# Edits to a minibinder against a HEPN domain-containing protein

The target is a HEPN domain-containing protein from Pseudomonadota.

Target sequence: MSEPAHIGPDVDAWLLGYMRNIADEAKRRGVDGFSFGHAQKIVNIYLKSIFVCGEHYRHPLVVQLHPPLDRQLFLGLKTHLRKNKAAYPAVAAAFTKAQKVNSSWTSFTEADYISHIAAIQALMVGRPLYEAEEHWSL

Starting binder: MSKKEKKVIKELYEIFKSEAQAEGFLIFLEILKENKEKDSSSDSEFEEPFKEVYELIKEAKSEFGVEGEEFKEVIKLLN

Modelled complex:
């Protein structure tokens, strides 16, 4: 059984560190076409499988874990923010800006990732970030 | 199996369908193993999550027919 105590106290920095280390090592090994966006998917899916799907899903660190960023999530976010623009004008603007810079998660840089996560964090204040995957049922 | 677990299985399938992404996953597991060796107080925790991920990968093979060298490499790492 996985204990959340090994998640770093600064969850964002802890996650970015792993994603960066994977991307740097993949580059060093010459893994063709591997981006920070691929690293985030790997880290975020793994942590979802063991913590978000586990019994400690309400733990204060687990609720700060990031959702995996992909096309499906972005389509849902776009739809949700369009329908609720009056409630979240700054979030909608931030998400639109981030998407205009780069909407393709498979080519994300670390900066692209951070800008999208910041918009999601602003949307999900007071709620587990992993619930961002659930608000736009397709 | 829960809706979240079904989605994770599909997401794992998509990772191991791609040679580059499967290699990235192996890199991640290597980093986790290296960090576990530095933090001796938490050895069993990382072994248990590897076993859980392995079972989800087996489900992906059964449901979606995941094959290939990257899948074999993950199996070797997890034993």
């Amino acid at each position: 059984m996985s204990e959340p105590a090994h998640i770093g106290p600064d969850v964002d920095a802890w996650l970015l560190g792993y994603m960066r280390n994977i991307a740097d090592e993949a580059k060093r090994r010459g893994v063709d076409g591997f981006s920070f966006g691929h690293a985030q998917k790997i880290v975020n899916i793994y942590l979802k499988s063991i913590f978000v799907c586990g019994e400690h899903y309400r733990h204060p660190l687990v609720v700060q874990l990031h959702p995996p960023l992909d096309r499906q999530l972005f389509l849902g976010l776009k739809t949700h923010l369009r329908k609720n623009k009056a409630a979240y004008p700054a979030v909608a603007a931030a998400f639109t800006k981030a998407q205009k810079v780069n909407s393709s998660w498979t080519s994300f840089t670390e900066a692209d990732y951070i800008s999208h996560i910041a918009a999601i964090q602003a949307l999900m204040v007071g709620r587990p970030l992993y619930e961002a995957e659930e608000h736009w049922s397709l | 199996m829960s809706k979240k677990e079904k989605k994770v299985i599909k997401e794992l399938y998509e990772i191991f369908k791609s040679e580059a992404q499967a290699e990235g996953f192996l890199i991640f597991l290597e980093i986790l193993k290296e960090n576990k060796e530095k933090d001796s107080s938490s050895d069993s925790e990382f072994e248990e999550p590897f076993k859980e991920v392995y079972e989800l990968i087996k489900e992906a093979k059964s449901e979606f027919g995941v094959e290939g060298e990257e899948f074999k490499e993950v199996i070797k790492l997890l034993n």

All structures and binding outcomes here are computed, not measured.

## E11M/F25Y

The predicted outcome for E11M/F25Y, against the starting design, is a large loss. Binder Glu11 originally forms a salt bridge with target Lys48, and binder Phe25 rests on target Ile42. Methionine removes the charge and tyrosine adds a hydroxyl, but without a reliable pose the cause is unresolved.

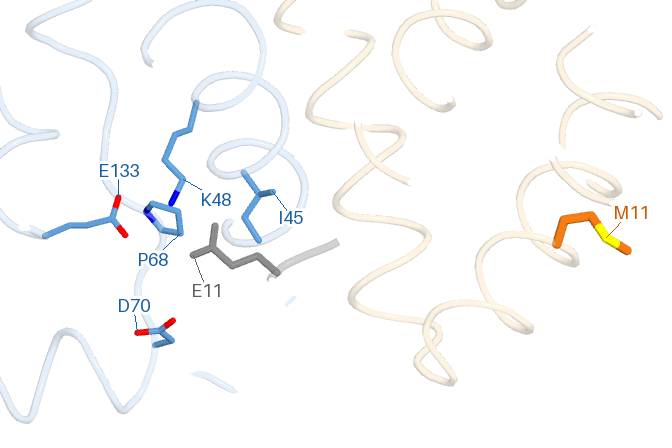
E11M overlaid on the earlier pose near target Ile45, Lys48 and Asp70, with the old side chain gray, the new one orange and target residues blue. Here and below, any dashes link polar atoms that lie close in one sampled model; the text counts only contacts that most of the models share.

## E23P/E45H

The E23P/E45H variant is modelled as a far weaker binder than the starting design. Before the edits, binder Glu23 touches target Val31 and binder Glu45 touches target Ser2. The variant cannot be placed confidently; proline may disturb the binder's second helix.

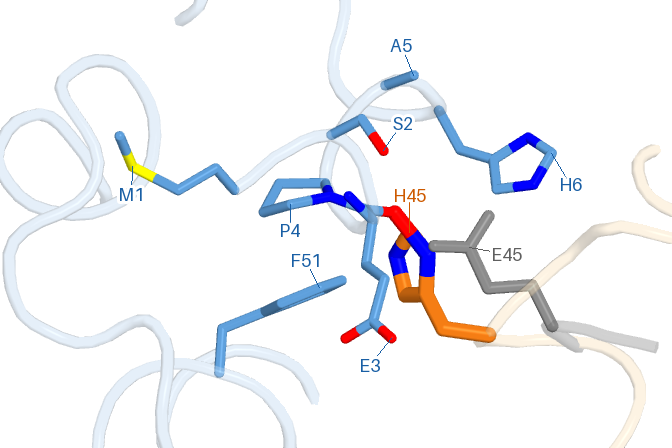
E45H beside target residues Met1 through His6 and Phe51.

## L12F/E23K

L12F/E23K improves predicted engagement and becomes the running best. In the binder's first helix, Phe12 keeps leucine's contact with target Ile45 and also reaches Ser49, suggesting that the ring covers this surface better. Binder Lys23 still lies against target Val31. The two contributions cannot be separated.

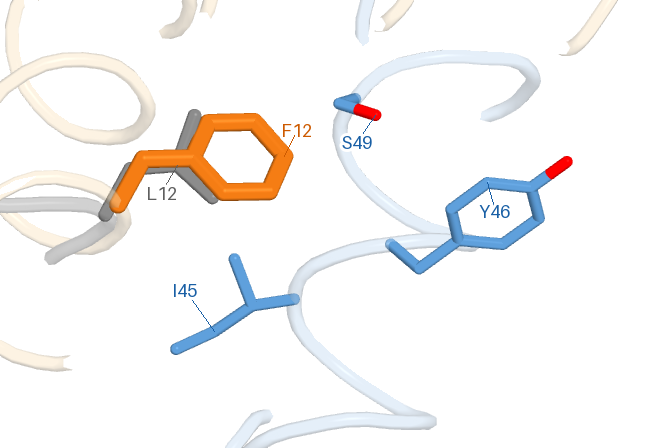
L12F with target Ile45, Tyr46 and Ser49.

## N35E/P49G

For N35E/P49G, the computed outcome is a large gain, and both edits are carried forward. Binder Glu35 preserves asparagine's hydrogen bond to target Tyr18 and adds packing against it. Binder Gly49 largely gives up proline's contact with target Ile50. The longer glutamate may fit better, or removing proline may relax the third helix.

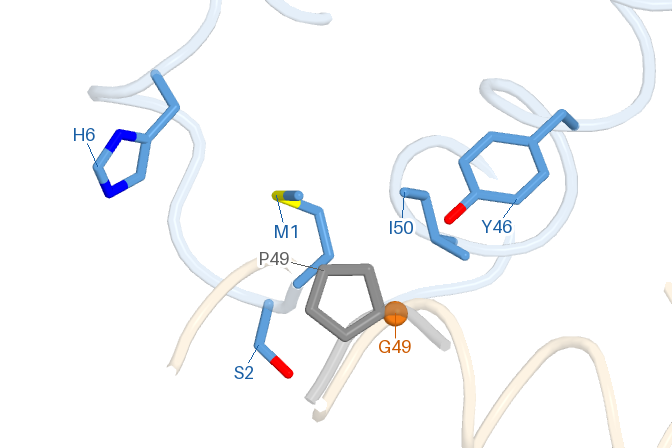
P49G near target Ser2, Tyr46 and Ile50.

## K4I/A20Y

Set against the running best, K4I/A20Y is predicted to bind more weakly. Binder position 4 trades target Val52 for Lys48, Cys53 and Glu134. Binder Tyr20 reaches target Val31, Gly33 and His38, where alanine only grazed the surface. Binder Gln21 meanwhile loses target His38, so the ring may displace its neighbour.

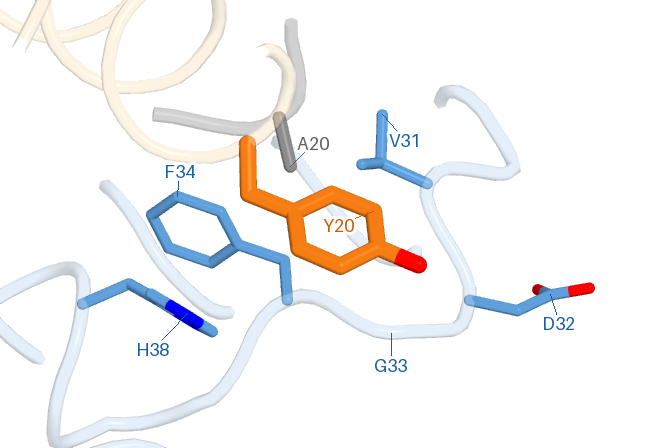
A20Y with target Val31, Gly33, Phe34 and His38.

## F25P/S42K

F25P/S42K sharply reduces predicted engagement and yields no dependable pose. Proline removes the binder ring that lay on target Ile42 and Tyr46, and probably strains the second helix. Binder Ser42, in a loop, had only brushed target His6.

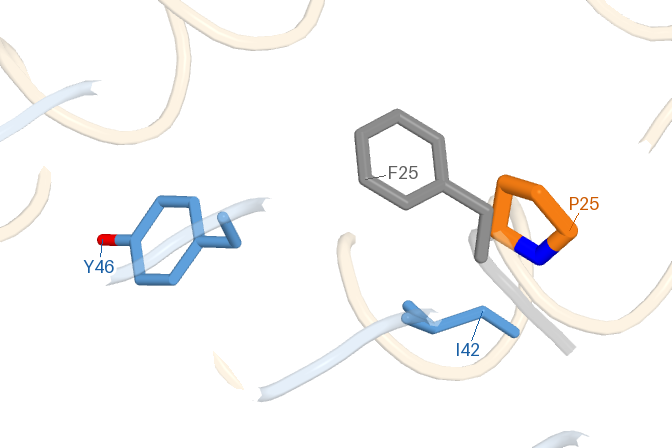
F25P with target Ile42 and Tyr46.

## E11L/F25M

The modelled outcome for E11L/F25M is a large loss. The pose shifts, and binder Leu11 has no stable target contact to replace the Lys48 salt bridge. Binder Met25 keeps target Ile42 but loses Tyr46, and binder Lys7 no longer pairs with target Glu133. Both charge pairing and aromatic packing plausibly matter.

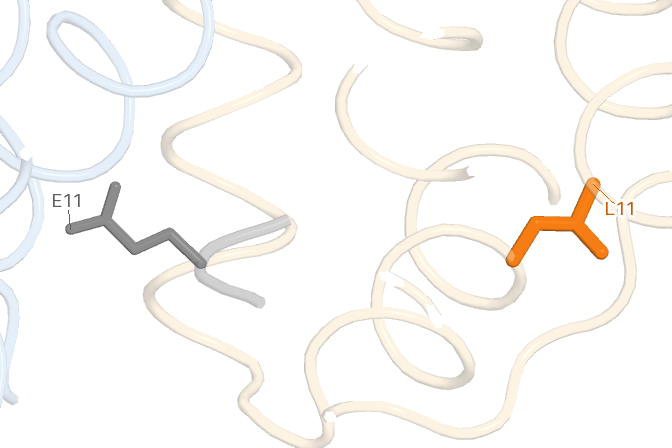
E11L with the old binder overlaid on the new pose and no target residue near enough to draw.

## E5F/L32F

E5F/L32F is expected to bind far more weakly than the running best. Binder position 5 still touches target Cys53, and position 32 still meets target Tyr18 and Tyr46. The contacts do not explain the drop, although a ring may be too bulky beside the tyrosines.

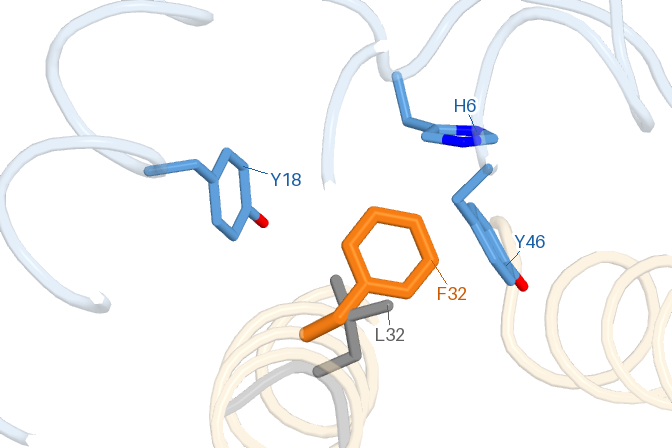
L32F with target His6, Tyr18 and Tyr46.

## E48N/E52I

E48N/E52I leaves predicted engagement comparable to the running best and is not kept. Binder Ile52 settles against target Ile50, which glutamate hardly reached, while position 48 remains marginal. Binder Glu45 loses a hydrogen bond to target His6, possibly offsetting the hydrophobic contact.

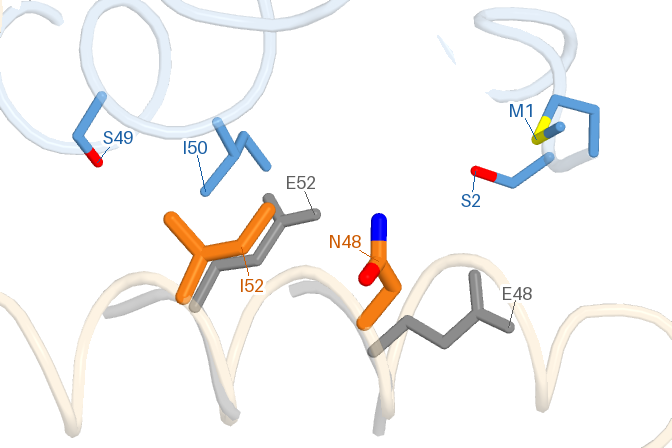
E48N and E52I near target Met1, Ser2, Ser49 and Ile50.

## K23E/S42E

The predicted result of K23E/S42E is a loss. Binder position 23 stays on target Val31, but Glu42 lacks even serine's light contact with target His6, and binder Glu45 loses its hydrogen bond there. Added negative charge may be unfavorable, though neither edit is tested alone.

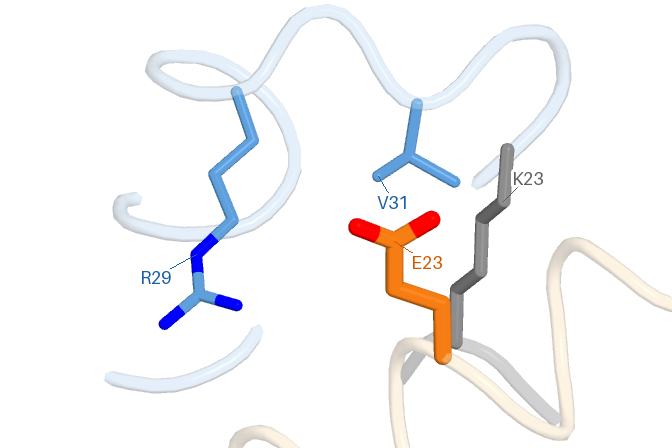
K23E with target Arg29 and Val31.

## E11D/F28V

The E11D/F28V variant is a much weaker binder in the model. Binder Asp11 retains glutamate's contacts, including the salt bridge to target Lys48. Binder Val28 keeps target Ile22 and Ile42 but loses Tyr18, Val43 and Tyr46. Underfilling this hydrophobic pocket is the likelier cause, although the shorter acid may contribute.

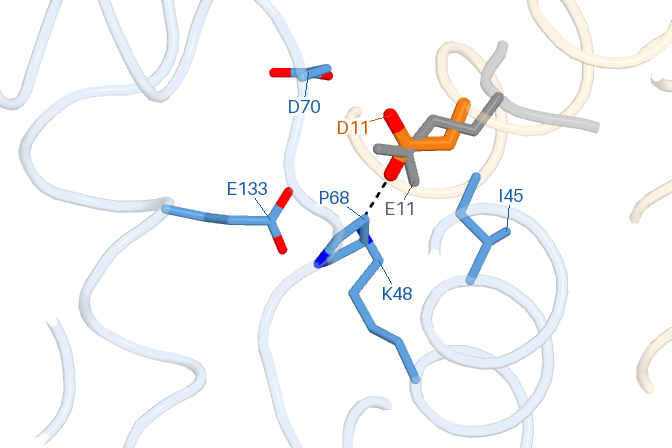
E11D with target Ile45, Lys48, Asp70 and Glu133.

## G49N/L56M

With G49N/L56M, computed engagement is about unchanged, and the running best stands. Binder Asn49 adds a hydrogen bond to target Ser2 and packing on Ile50, and binder Met56 sits more firmly on target Ser49. Binder Phe50 loses target Tyr46, which may cancel these additions.

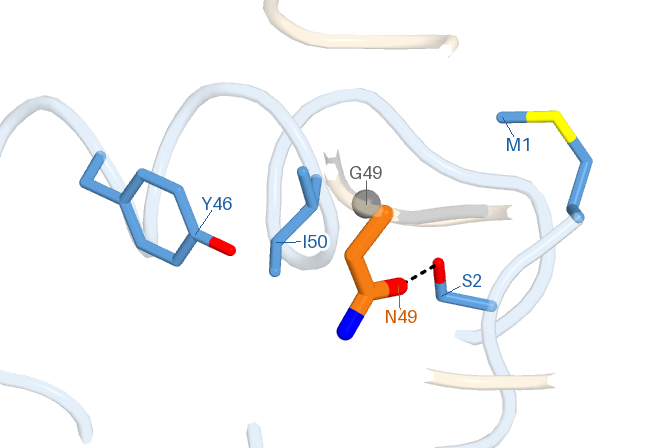
G49N with target Ser2, Tyr46 and Ile50.

## E5W/I27Y

E5W/I27Y registers as a predicted loss. Binder Trp5 merely keeps the contact with target Cys53. In the second helix, binder Tyr27 retains target Glu25, Ala26 and Arg29 but exchanges Ile22 for Val31, which binder Lys23 loses. Compact isoleucine appears to fit this stretch of target helix better.

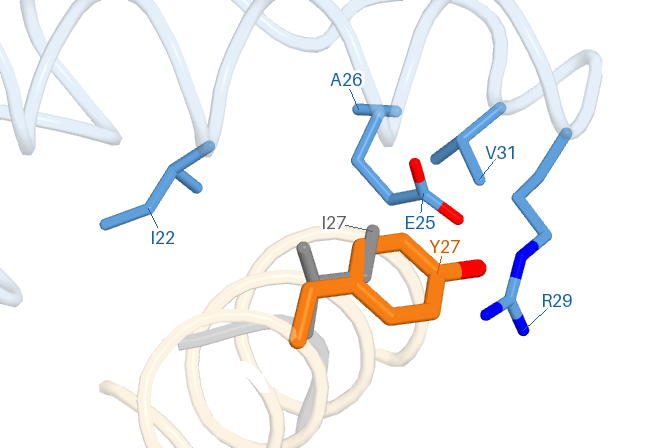
I27Y with target Ile22, Glu25, Ala26, Arg29 and Val31.

## Q21L/E52I

Q21L/E52I is predicted to bind more strongly and becomes the running best. Binder Leu21 keeps target His38 and adds Ile42, extending the hydrophobic face of the second helix, while binder Ile52 again meets target Ile50. E52I gave no net gain alongside E48N, which hints at a role for Leu21 without isolating it.

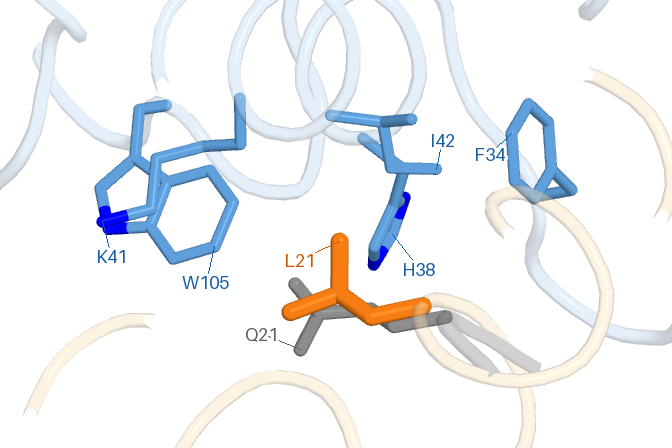
Q21L with target Phe34, His38, Lys41 and Ile42.

## E11F/E45L

Predicted engagement falls steeply with E11F/E45L. Binder Phe11 touches target Lys41 and Ile45 but cannot pair with Lys48, and binder Lys7 loses target Glu133. Binder Leu45 leaves target His6 for Trp14, Tyr18, Leu47 and Phe51. The new hydrophobic contacts apparently do not replace the polar ones.

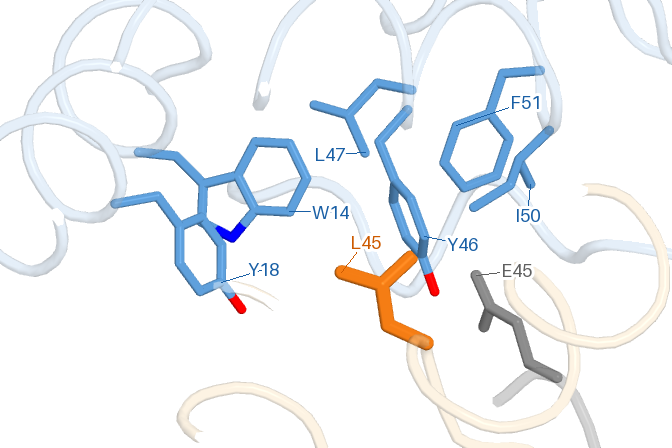
E45L with the old binder overlaid on the new pose, near target Trp14, Tyr18, Leu47 and Phe51.

## I27Y/S42N

The computed outcome for I27Y/S42N is a large loss. The binder shifts, and neither new residue holds a lasting target contact: position 27 leaves the surface spanning target Ile22 to Arg29, and position 42 leaves target His6. This again suggests a poor fit for tyrosine, though the loop edit may share responsibility.

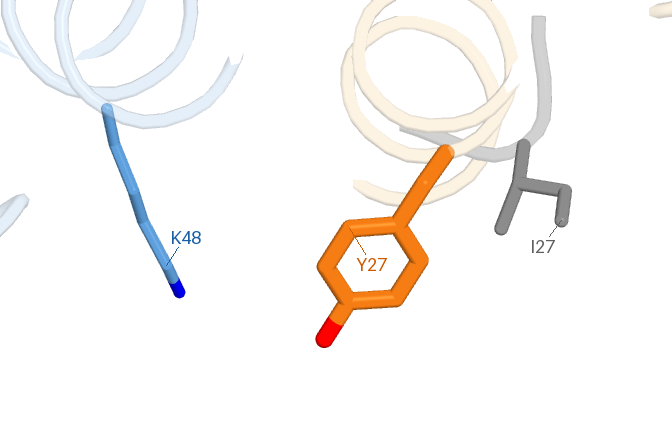
I27Y with the old binder overlaid on the new pose, with target Lys48 drawn.

## G24Y/E30Q

G24Y/E30Q is modelled as far weaker than the running best, with no trustworthy pose. Binder Gly24 lies close to target Ile22, Phe34 and Ile42, where a ring probably lacks room. Glutamine at binder position 30 also removes the charge that paired with target Arg29.

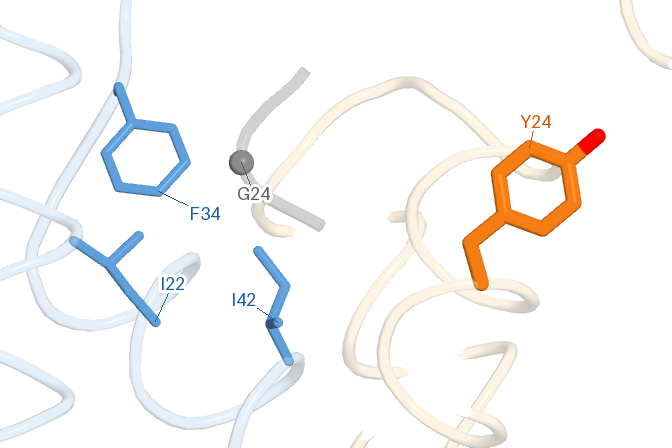
G24Y overlaid on the earlier pose with target Ile22, Phe34 and Ile42.

## What the predictions favor

The best design carries L12F, Q21L, E23K, N35E, P49G and E52I. It has a confidently modelled interface and is predicted to bind far better than the start.

Final binder: MSKKEKKVIKEFYEIFKSEALAKGFLIFLEILKEEKEKDSSSDSEFEEGFKIVYELIKEAKSEFGVEGEEFKEVIKLLN

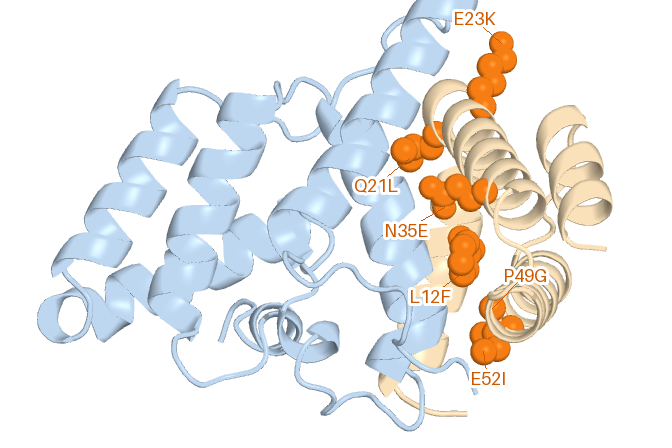
The final complex, with the target pale blue, the binder pale orange and side chains differing from the start as orange spheres.

Because the edits come in pairs, preferences at single positions are inferences. The predictions favor a hydrophobic second helix, with binder Phe28 filling the pocket formed by target Tyr18, Ile22, Ile42, Val43 and Tyr46. Around it, the binder does best with a ring at Phe25, aliphatic side chains at Leu21, Ile27, Ile31 and Leu32, and minimal bulk at Gly24. On the first helix, binder Phe12 covers target Ile45 and Ser49.

Polar contacts frame this core: binder Glu11 with target Lys48, Lys7 with Glu133, Glu30 with Arg29, Glu35 with Tyr18, and Glu45 with His6. Binder positions 48, 49 and 56 appear more tolerant.

The predictions argue against hydrophobic replacements for binder Glu11, shrinking Phe28, proline in the second helix, and new rings at positions 5, 20, 24, 27 or 32. Extra contacts alone do not ensure a predicted gain, particularly when they displace existing ones.